# Fitting a minibinder to a SEC-C motif-containing protein

A site that mixes exposed hydrocarbon with acidic and basic groups poses a chemical problem: a binder must cover the oily parts while leaving each nearby polar group a partner or access to water. The target here, a SEC-C motif-containing protein from Bacillales, presents such a surface to a helical minibinder of 90 residues. All structures and binding effects below are model predictions, and experiments might show something different.

Target sequence: MRAVSPAAILKGDTQLYIDVFGNLDGIELATSVDDVTYAIFDRYCMNPNCKCNDVFLRFLTNKKDFAITLSLKTKKYEIVDKTGISEEQAIKVVKHSLKDSDKAIQLFKERYAKMKNAGREALKGIVQMDEPTRQKPDRNAPCPCGSGKKYKKCCGL

Starting binder: MSKEIAKLLAEKFINDLRNGELKEGERADTSIRIYYHFAESAKDQYNAKELFEKFEELADEFDEKGEMTEEARKKMLEIFEELLEKIKKQ

Here is the predicted structure of the unmutated complex.
Amino acid sequence: MRAVSPAAILKGDTQLYIDVFGNLDGIELATSVDDVTYAIFDRYCMNPNCKCNDVFLRFLTNKKDFAITLSLKTKKYEIVDKTGISEEQAIKVVKHSLKDSDKAIQLFKERYAKMKNAGREALKGIVQMDEPTRQKPDRNAPCPCGSGKKYKKCCGL
Amino acid sequence: MSKEIAKLLAEKFINDLRNGELKEGERADTSIRIYYHFAESAKDQYNAKELFEKFEELADEFDEKGEMTEEARKKMLEIFEELLEKIKKQ
């Protein structure tokens, strides 16, 4: 699969941890609820100049698929997408996966720092190259990192 | 990767392809990337290197075009149905 695009990083698109660090099975995170195993995949904004603190988590079974945004600052989450699962069941799975929330938050904070550093390294080549300027989001548009803040107050700082 | 998780991911991808869930956009891109890493991890464990190479070509095509063609969808489905059978046999 592909290396992470510098353009996607600058735009503030979230990137899978397994794309950057190449985990062998991409399933370092899993939880089991009512004898159903959910594989968990985490995505982060890699823009080193963005102060966003939300992680995007996708939960998969063979039939069910849902995602949340989780604030590492407030520990609050929102279910942002779901297929084949009720909101009530998705909440149960999230609560179970975060039952030791301090350890989970610390893991995601450590990964976020690694992802930001990887983003910084990836962008060193773009800064050193004579390339056409990439399009930037409108300063007042929603930030592409998914924070819900305006670009000028999030990734545009 | 456990056999349980390998079956889970193969079945999930097959269902997504059958239901037309992976046509375009960020959700489809994220899913294809997850399934790419899954297939790469499984290729040696389940003697599926040739299946992975075929899937890798289709995943690259999806990335270039930004969308799933019906031809690509059918080919990916055949690949993962065969991969799932290899997983079940072990």
């Amino acid at each position: 699969m592909r290396a992470v695009s510098p353009a996607a990083i600058l735009k503030g698109d979230t990137q899978l941890y397994i794309d950057v660090f190449g985990n062998l099975d991409g399933i370092e995170l899993a939880t089991s609820v009512d004898d159903v195993t959910y594989a968990i995949f985490d995505r982060y904004c890699m823009n080193p100049n963005c102060k966003c603190n939300d992680v995007f988590l996708r939960f998969l079974t063979n039939k069910k698929d849902f995602a949340i945004t989780l604030s590492l600052k407030t520990k609050k989450y929102e279910i942002v997408d779901k297929t084949g699962i009720s909101e009530e069941q998705a909440i149960k799975v999230v609560k179970h996966s975060l039952k030791d929330s301090d350890k989970a938050i610390q893991l995601f904070k450590e990964r976020y720092a690694k992802m930001k550093n990887a983003g910084r390294e990836a962008l060193k080549g773009i800064v050193q190259m004579d390339e056409p300027t990439r399009q930037k989001p409108d300063r007042n548009a929603p930030c592409p990192c998914g924070s819900g803040k305006k670009y000028k107050k999030c990734c545009g700082l | 990767m456990s056999k349980e998780i390998a079956k889970l991911l193969a079945e999930k991808f097959i269902n997504d392809l059958r239901n037309g869930e992976l046509k375009e956009g960020e959700r489809a891109d994220t899913s294809i990337r997850i399934y790419y890493h899954f297939a790469e991890s499984a290729k040696d464990q389940y003697n599926a290197k040739e299946l992975f190479e075929k899937f890798e070509e289709l995943a690259d095509e999806f990335d270039e075009k930004g969308e799933m063609t019906e031809e690509a969808r059918k080919k990916m489905l055949e690949i993962f149905e065969e991969l799932l059978e290899k997983i079940k046999k072990q």

Substitutions are always in the binder. Each design is built from and compared with the current lead, which at first is the starting binder.

## Design 1

Problem: What follows from L9M in helix 1 together with Y36I in helix 2?

Solution: The pair is predicted to destabilize the complex. Binder L9 rests against target I27, whereas the more flexible methionine reaches target F41, and binder I34 loses touch with target L60. Position 36 makes no lasting contact either way. Disturbed hydrophobic packing may be the cost.

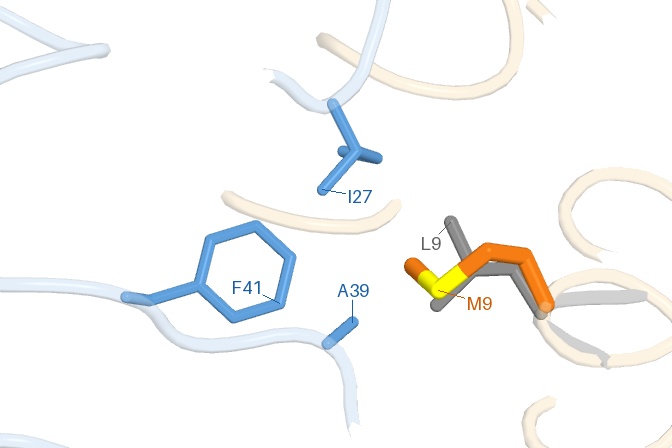
L9M near target I27, A39 and F41, with the old binder overlaid on the new pose, the old side chain gray, the new one orange and target residues blue. Throughout, dashed lines are the polar contacts of just the one model drawn; the discussion ignores those that don't recur across predictions.

## Design 2

Problem: How does the binder fare with R33W in helix 2 and D63E in helix 3?

Solution: It ranks about level, so the current lead stays. Binder R33 lies against target L16 and forms a salt bridge with target D19; tryptophan leans on target R2 instead, which also pairs with the new E63. The binder shifts, and its E26 and R27 lose their salt bridges, so gains and losses plausibly cancel.

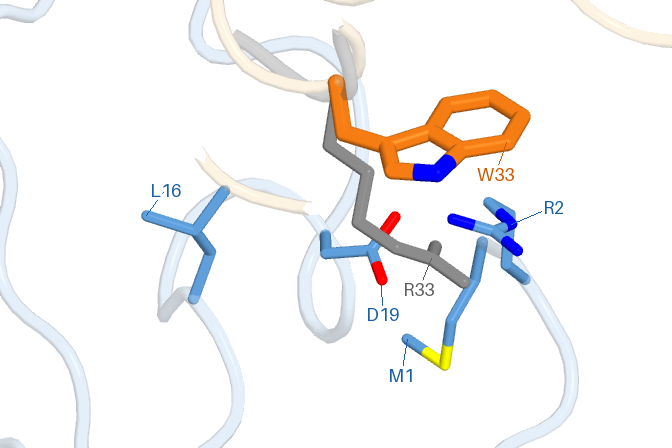
R33W with target M1, R2, L16 and D19.

## Design 3

Problem: Helix 2 receives both H37G and S41K. What is the effect?

Solution: The result is a large predicted loss. Binder H37 normally touches target I18 and hydrogen-bonds to target D19, while binder S41 only grazes target N23. The variant cannot be placed reliably. Glycine removes the contacting ring and tends to loosen helices, a likely cause, though the lysine may contribute.

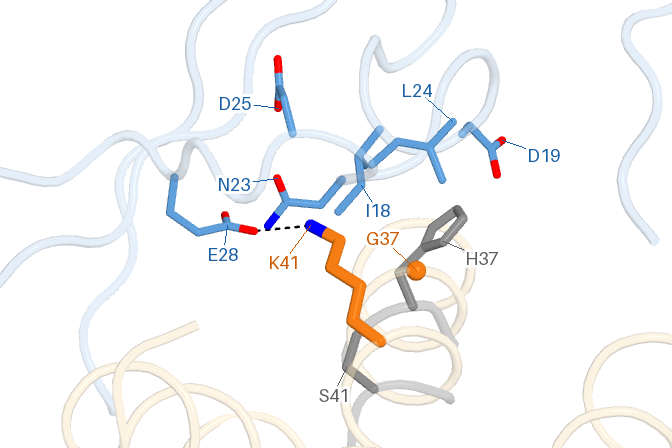
H37G and S41K amid target residues including I18, D19 and N23.

## Design 4

Problem: What do I34F and Y36A, both in helix 2, do to the complex?

Solution: They are predicted to destabilize it severely. Binder I34 nestles against target L16, F41 and L60, and no dependable arrangement emerges after the change. A rigid phenyl ring may be too bulky for this patch. Binder Y36 has no steady target partner, but shortening it could affect the fold.

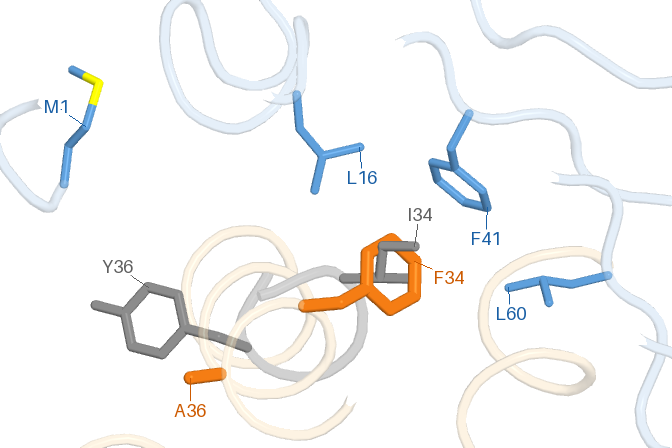
I34F and Y36A with target M1, L16, F41 and L60.

## Design 5

Problem: Where does a design with R33K in helix 2 and E56R in helix 3 rank?

Solution: Its rank is essentially unchanged, and neither substitution is kept. Lysine preserves the salt bridge to target D19 without arginine's packing on target L16, suggesting that either cation can serve. Position 56 stays out of the interface. Elsewhere, binder Y36 and H37 meet target R2, while binder R27 parts from target D81.

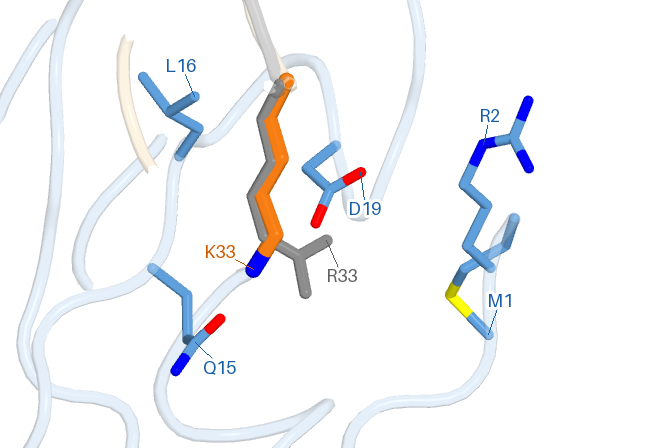
R33K among target residues including R2, L16 and D19.

## Design 6

Problem: What happens when R27A in helix 2 accompanies E56N in helix 3?

Solution: This is expected to be a much weaker binder. Although close to the like-charged target R58, binder R27 forms salt bridges with target D65 and D81 and a hydrogen bond with target T83. Alanine offers none of these, and the binding mode becomes uncertain. Since binder E56 has no regular contact, the missing arginine is the likelier cause.

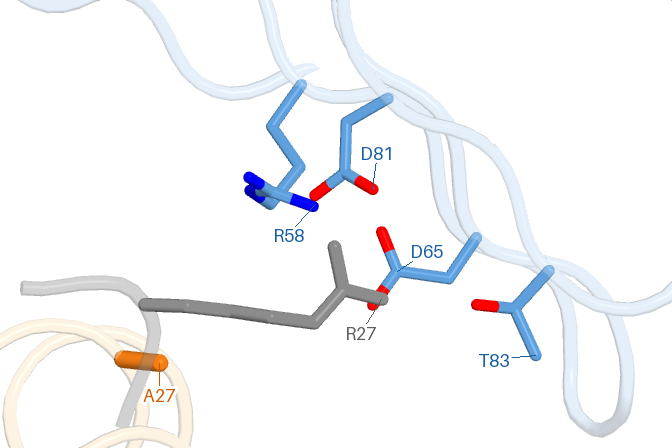
R27A overlaid on the earlier pose, beside target R58, D65, D81 and T83.

## Design 7

Problem: I5V and E11V put two valines in helix 1. How does the design compare?

Solution: It ranks lower. Binder I5 brushes target I27 and T37, which the shorter valine does not steadily reach. Binder V11 still touches target N62 but cannot make glutamate's hydrogen bond, and binder R27 loses its bond to target T83. Those losses, or valine's poor fit to helices, could be responsible.

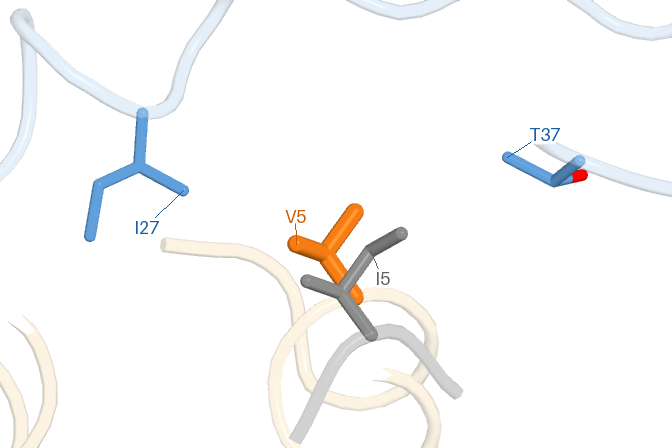
I5V next to target I27 and T37.

## Design 8

Problem: What comes of combining L8F in helix 1 with R33N in helix 2?

Solution: The combination is computed to be unfavorable. In the current lead, binder L8 sits against target T61 and binder R33 pairs with target D19; the variant's contacts are unresolved. Phenylalanine might crowd the target loop, and the short, neutral asparagine cannot form a salt bridge.

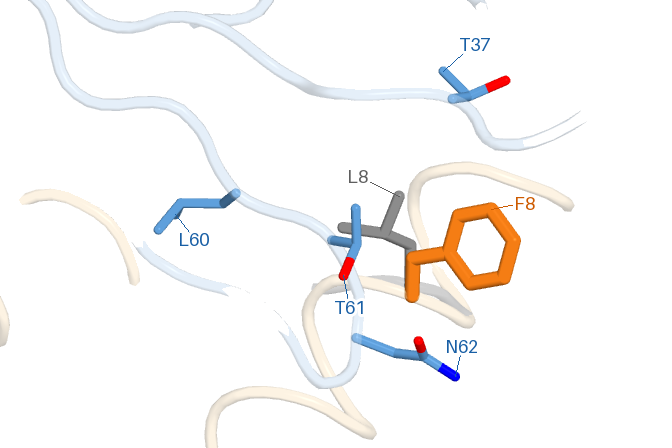
L8F superimposed on the earlier pose, with target T37, L60, T61 and N62.

## Design 9

Problem: How do I34M and S41N in helix 2 affect the design?

Solution: They bring a predicted loss. Methionine retains isoleucine's contacts with target F41 and L60 but misses target L16, perhaps covering the patch less well. Asparagine loses serine's faint touch on target N23. The hydrogen bond from binder E11 to target N62 also disappears.

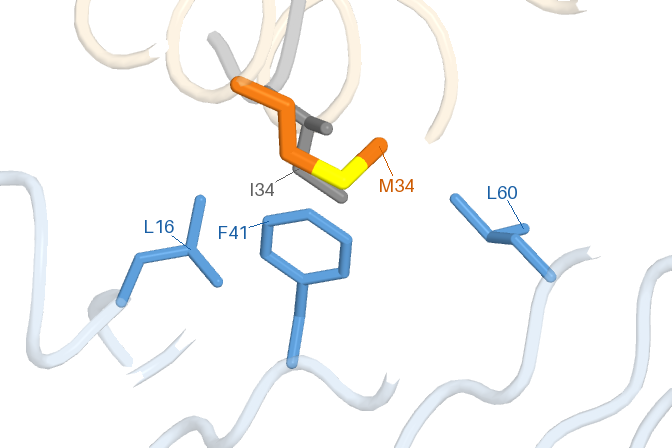
I34M with target L16, F41 and L60.

## Design 10

Problem: What results from M1L at the binder's N-terminus plus I34Y in helix 2?

Solution: The design ranks far lower. No convincing complex is modelled. Binder M1 only skims target D25 and I27, so suspicion falls on the tyrosine, which brings bulk and a hydroxyl to the nonpolar target L16, F41 and L60. The three replacements at position 34, though none is tested alone, suggest that isoleucine's shape matters.

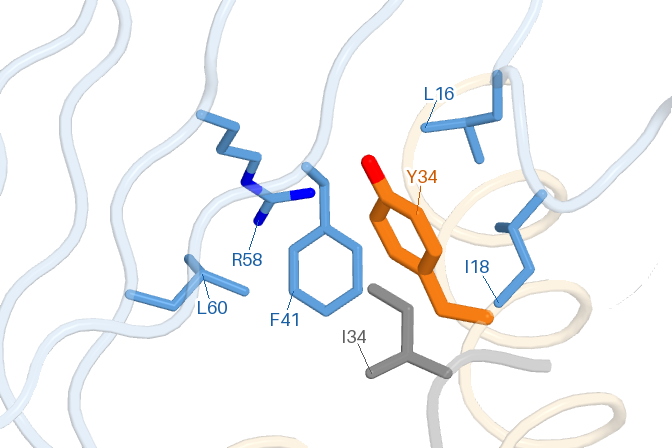
I34Y with target L16, I18, F41, R58 and L60.

## Design 11

Problem: Helix 1 takes L9Y and K12E. What should be expected?

Solution: A far weaker binder is expected. Binder K12 lies along target T61 and N62 and forms a salt bridge with target D65, so glutamate would set acid against acid. Tyrosine also enlarges the side chain that meets target I27. With the variant's placement uncertain, repulsion and crowding are only inferences.

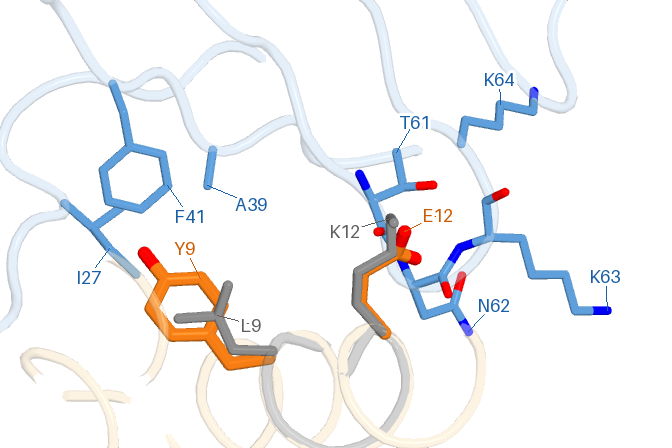
K12E and L9Y laid over the earlier pose, near target I27, F41, T61 and N62.

## Design 12

Problem: What is the effect of K12Q in helix 1 alongside D60Y in helix 3?

Solution: The change is computed to be strongly unfavorable. Glutamine is long and polar but lacks lysine's charge for target D65, and no trustworthy bound structure results. Binder D60 has no stable contact to lose, so neutralizing position 12 may be enough to do the harm.

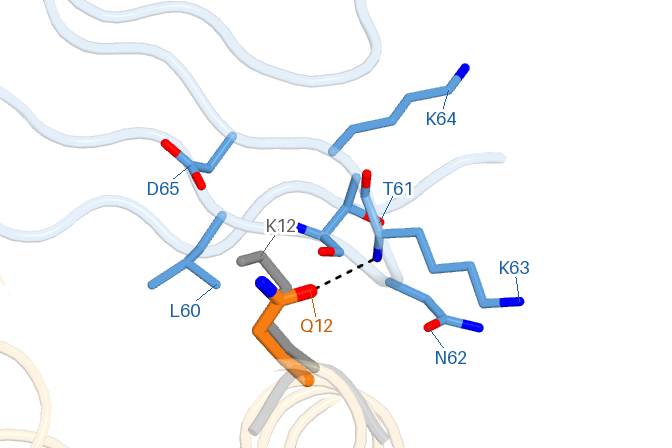
K12Q beside the target stretch from L60 to D65.

## Design 13

Problem: How does the complex respond to L8S in helix 1 and M76N in helix 4?

Solution: The pair is predicted to stabilize it greatly, and this design becomes the current lead. Serine keeps leucine's contact with target T61 and adds a hydrogen bond to the backbone of target N62. A small hydroxyl-bearing side chain plausibly suits the loop's exposed peptide groups. Binder L9 now reaches target L60 and binder S31 bonds to target R58, although binder K12 nears that same positive charge and binder R27 loses its bond to target T83. Position 76 stays outside the interface, but an indirect contribution cannot be excluded.

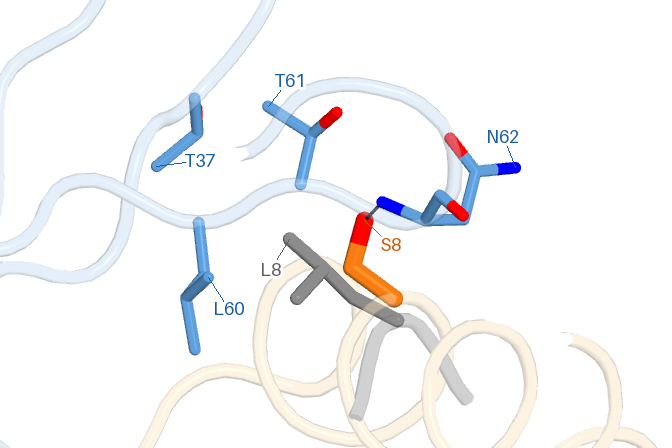
L8S with target T37, L60, T61 and N62.

## Design 14

Problem: What do H37M and E40T in helix 2 do to the current lead?

Solution: They produce a large predicted loss. Methionine still touches target I18 but lacks histidine's hydrogen bond to target D19, and the link from its backbone to target N23 is gone. Threonine also drops glutamate's bond to target N23, and the binder shifts. Nonpolar contact alone seems insufficient here.

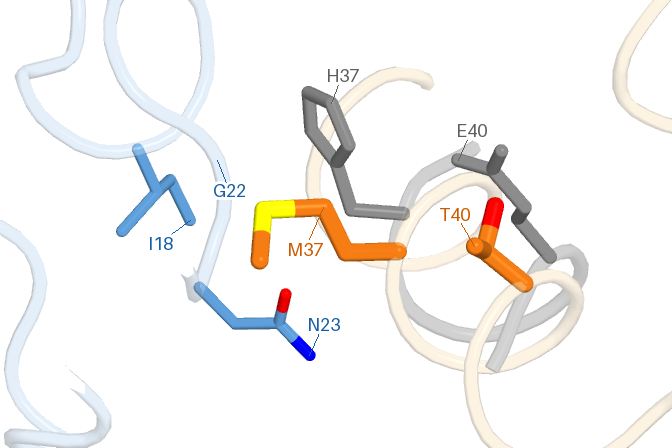
H37M and E40T near target I18, G22 and N23, with the old binder overlaid on the new pose.

## Design 15

Problem: Where do I5V and S8R, both in helix 1, leave the design?

Solution: It ranks much lower. Beforehand, binder I5 contacts target T37 and binder S8 bonds to the backbone of target N62; afterward, the binder has no clear position. Arginine may be too large to sit against the loop, as phenylalanine may be, though I5V also appears in an earlier predicted loss.

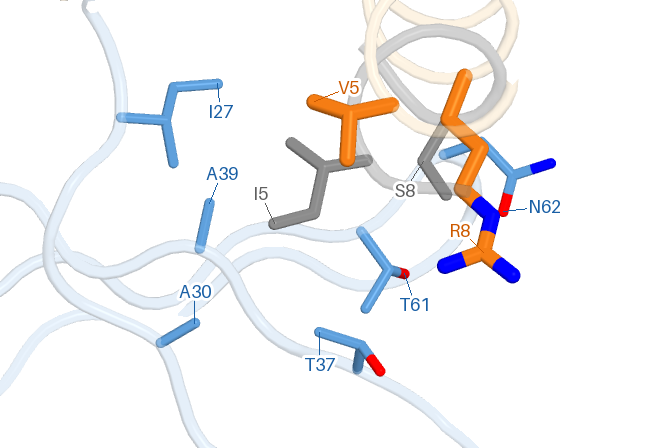
S8R and I5V among target residues including T37, A39, T61 and N62.

## Design 16

Problem: What follows from E4P in helix 1 and R33G in helix 2?

Solution: Together they are predicted to destabilize the complex sharply. In the current lead, binder E4 hydrogen-bonds to target T37, while binder R33 engages the target's M1, R2 backbone and D19. The variant yields no reliable geometry. Both replacements remove polar side chains and can disrupt helices, so either could be at fault.

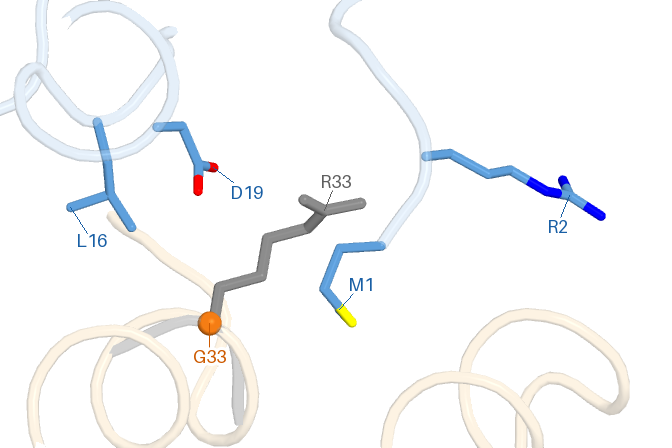
R33G placed on the earlier pose, with target M1, R2, L16 and D19.

## Design 17

Problem: How does K12A in helix 1 perform with E64K in helix 3?

Solution: The predicted loss is large. Alanine scarcely reaches target T61 and N62 and gives up lysine's salt bridge to target D65. Binder I34 also trades target L60 for R58, while position 64 remains unengaged. Along with the glutamate and glutamine designs, this suggests that position 12 needs a long, positive side chain.

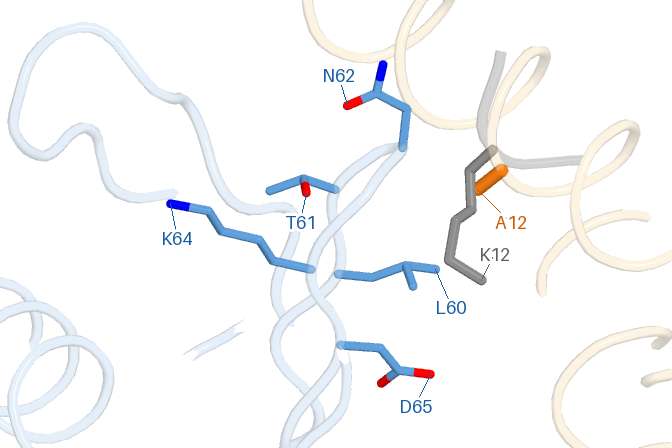
K12A with target L60, T61, N62, K64 and D65.

## Design 18

Problem: What comes of F38M in helix 2 combined with E64R in helix 3?

Solution: The outcome is a predicted gain, and both substitutions are kept. Their own contacts do not explain it: binder F38 merely grazes target I27, and neither new side chain steadily touches the target. New contacts arise elsewhere, as the backbone of binder S2 bonds to target E28 and binder I5 settles against target E28 and A39. The effect may be indirect.

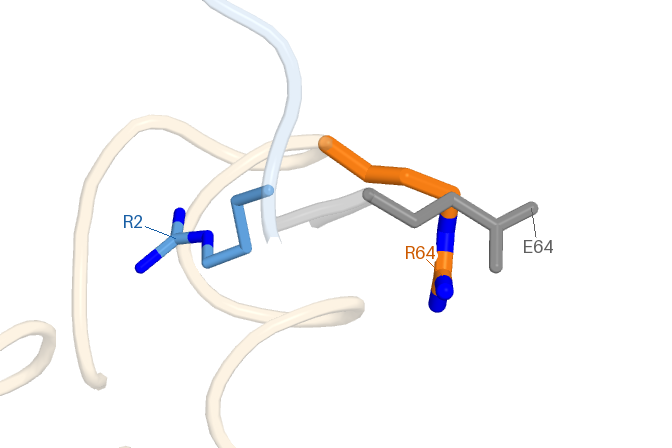
E64R shown with target R2.

## What the predictions favor

Design 18 is the best overall. It carries L8S, F38M, E64R and M76N and is expected to be a much stronger binder than the starting design.

Final binder: MSKEIAKSLAEKFINDLRNGELKEGERADTSIRIYYHMAESAKDQYNAKELFEKFEELADEFDRKGEMTEEARKKNLEIFEELLEKIKKQ

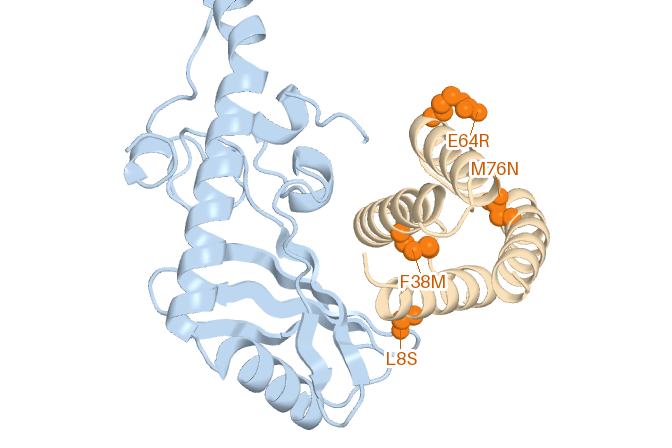
The whole final complex, with the target pale blue, the binder pale orange and side chains that differ from the start as orange spheres.

Binder helices 1 and 2 carry most of this confidently modelled interface. Because substitutions come in pairs, the preferences of single positions remain inferences.

At the hydrophobic center, the predictions favor branched aliphatic side chains: binder L9 against target F41 and L60, and binder I34 against those residues and target L16. Beside the target loop at N62, they favor a small hydrogen-bonding residue at binder position 8 and a polar partner at 11.

Around that center, they favor complementary charges and hydrogen bonds. Binder K12 and R27 pair with target D65, and binder E26 with target R43. Binder H37 both covers target I18 and bonds to target D19. Binder position 33 is more forgiving: arginine or lysine pairs with target D19, and tryptophan is tolerated alongside D63E.

The changes to avoid, on these predictions, are removing the positive charge at binder position 12 or 27, putting bulky residues at 8 or aromatic rings at 34, stripping hydrogen bonds from 37 and 40, and introducing glycine or proline into the contacting helices.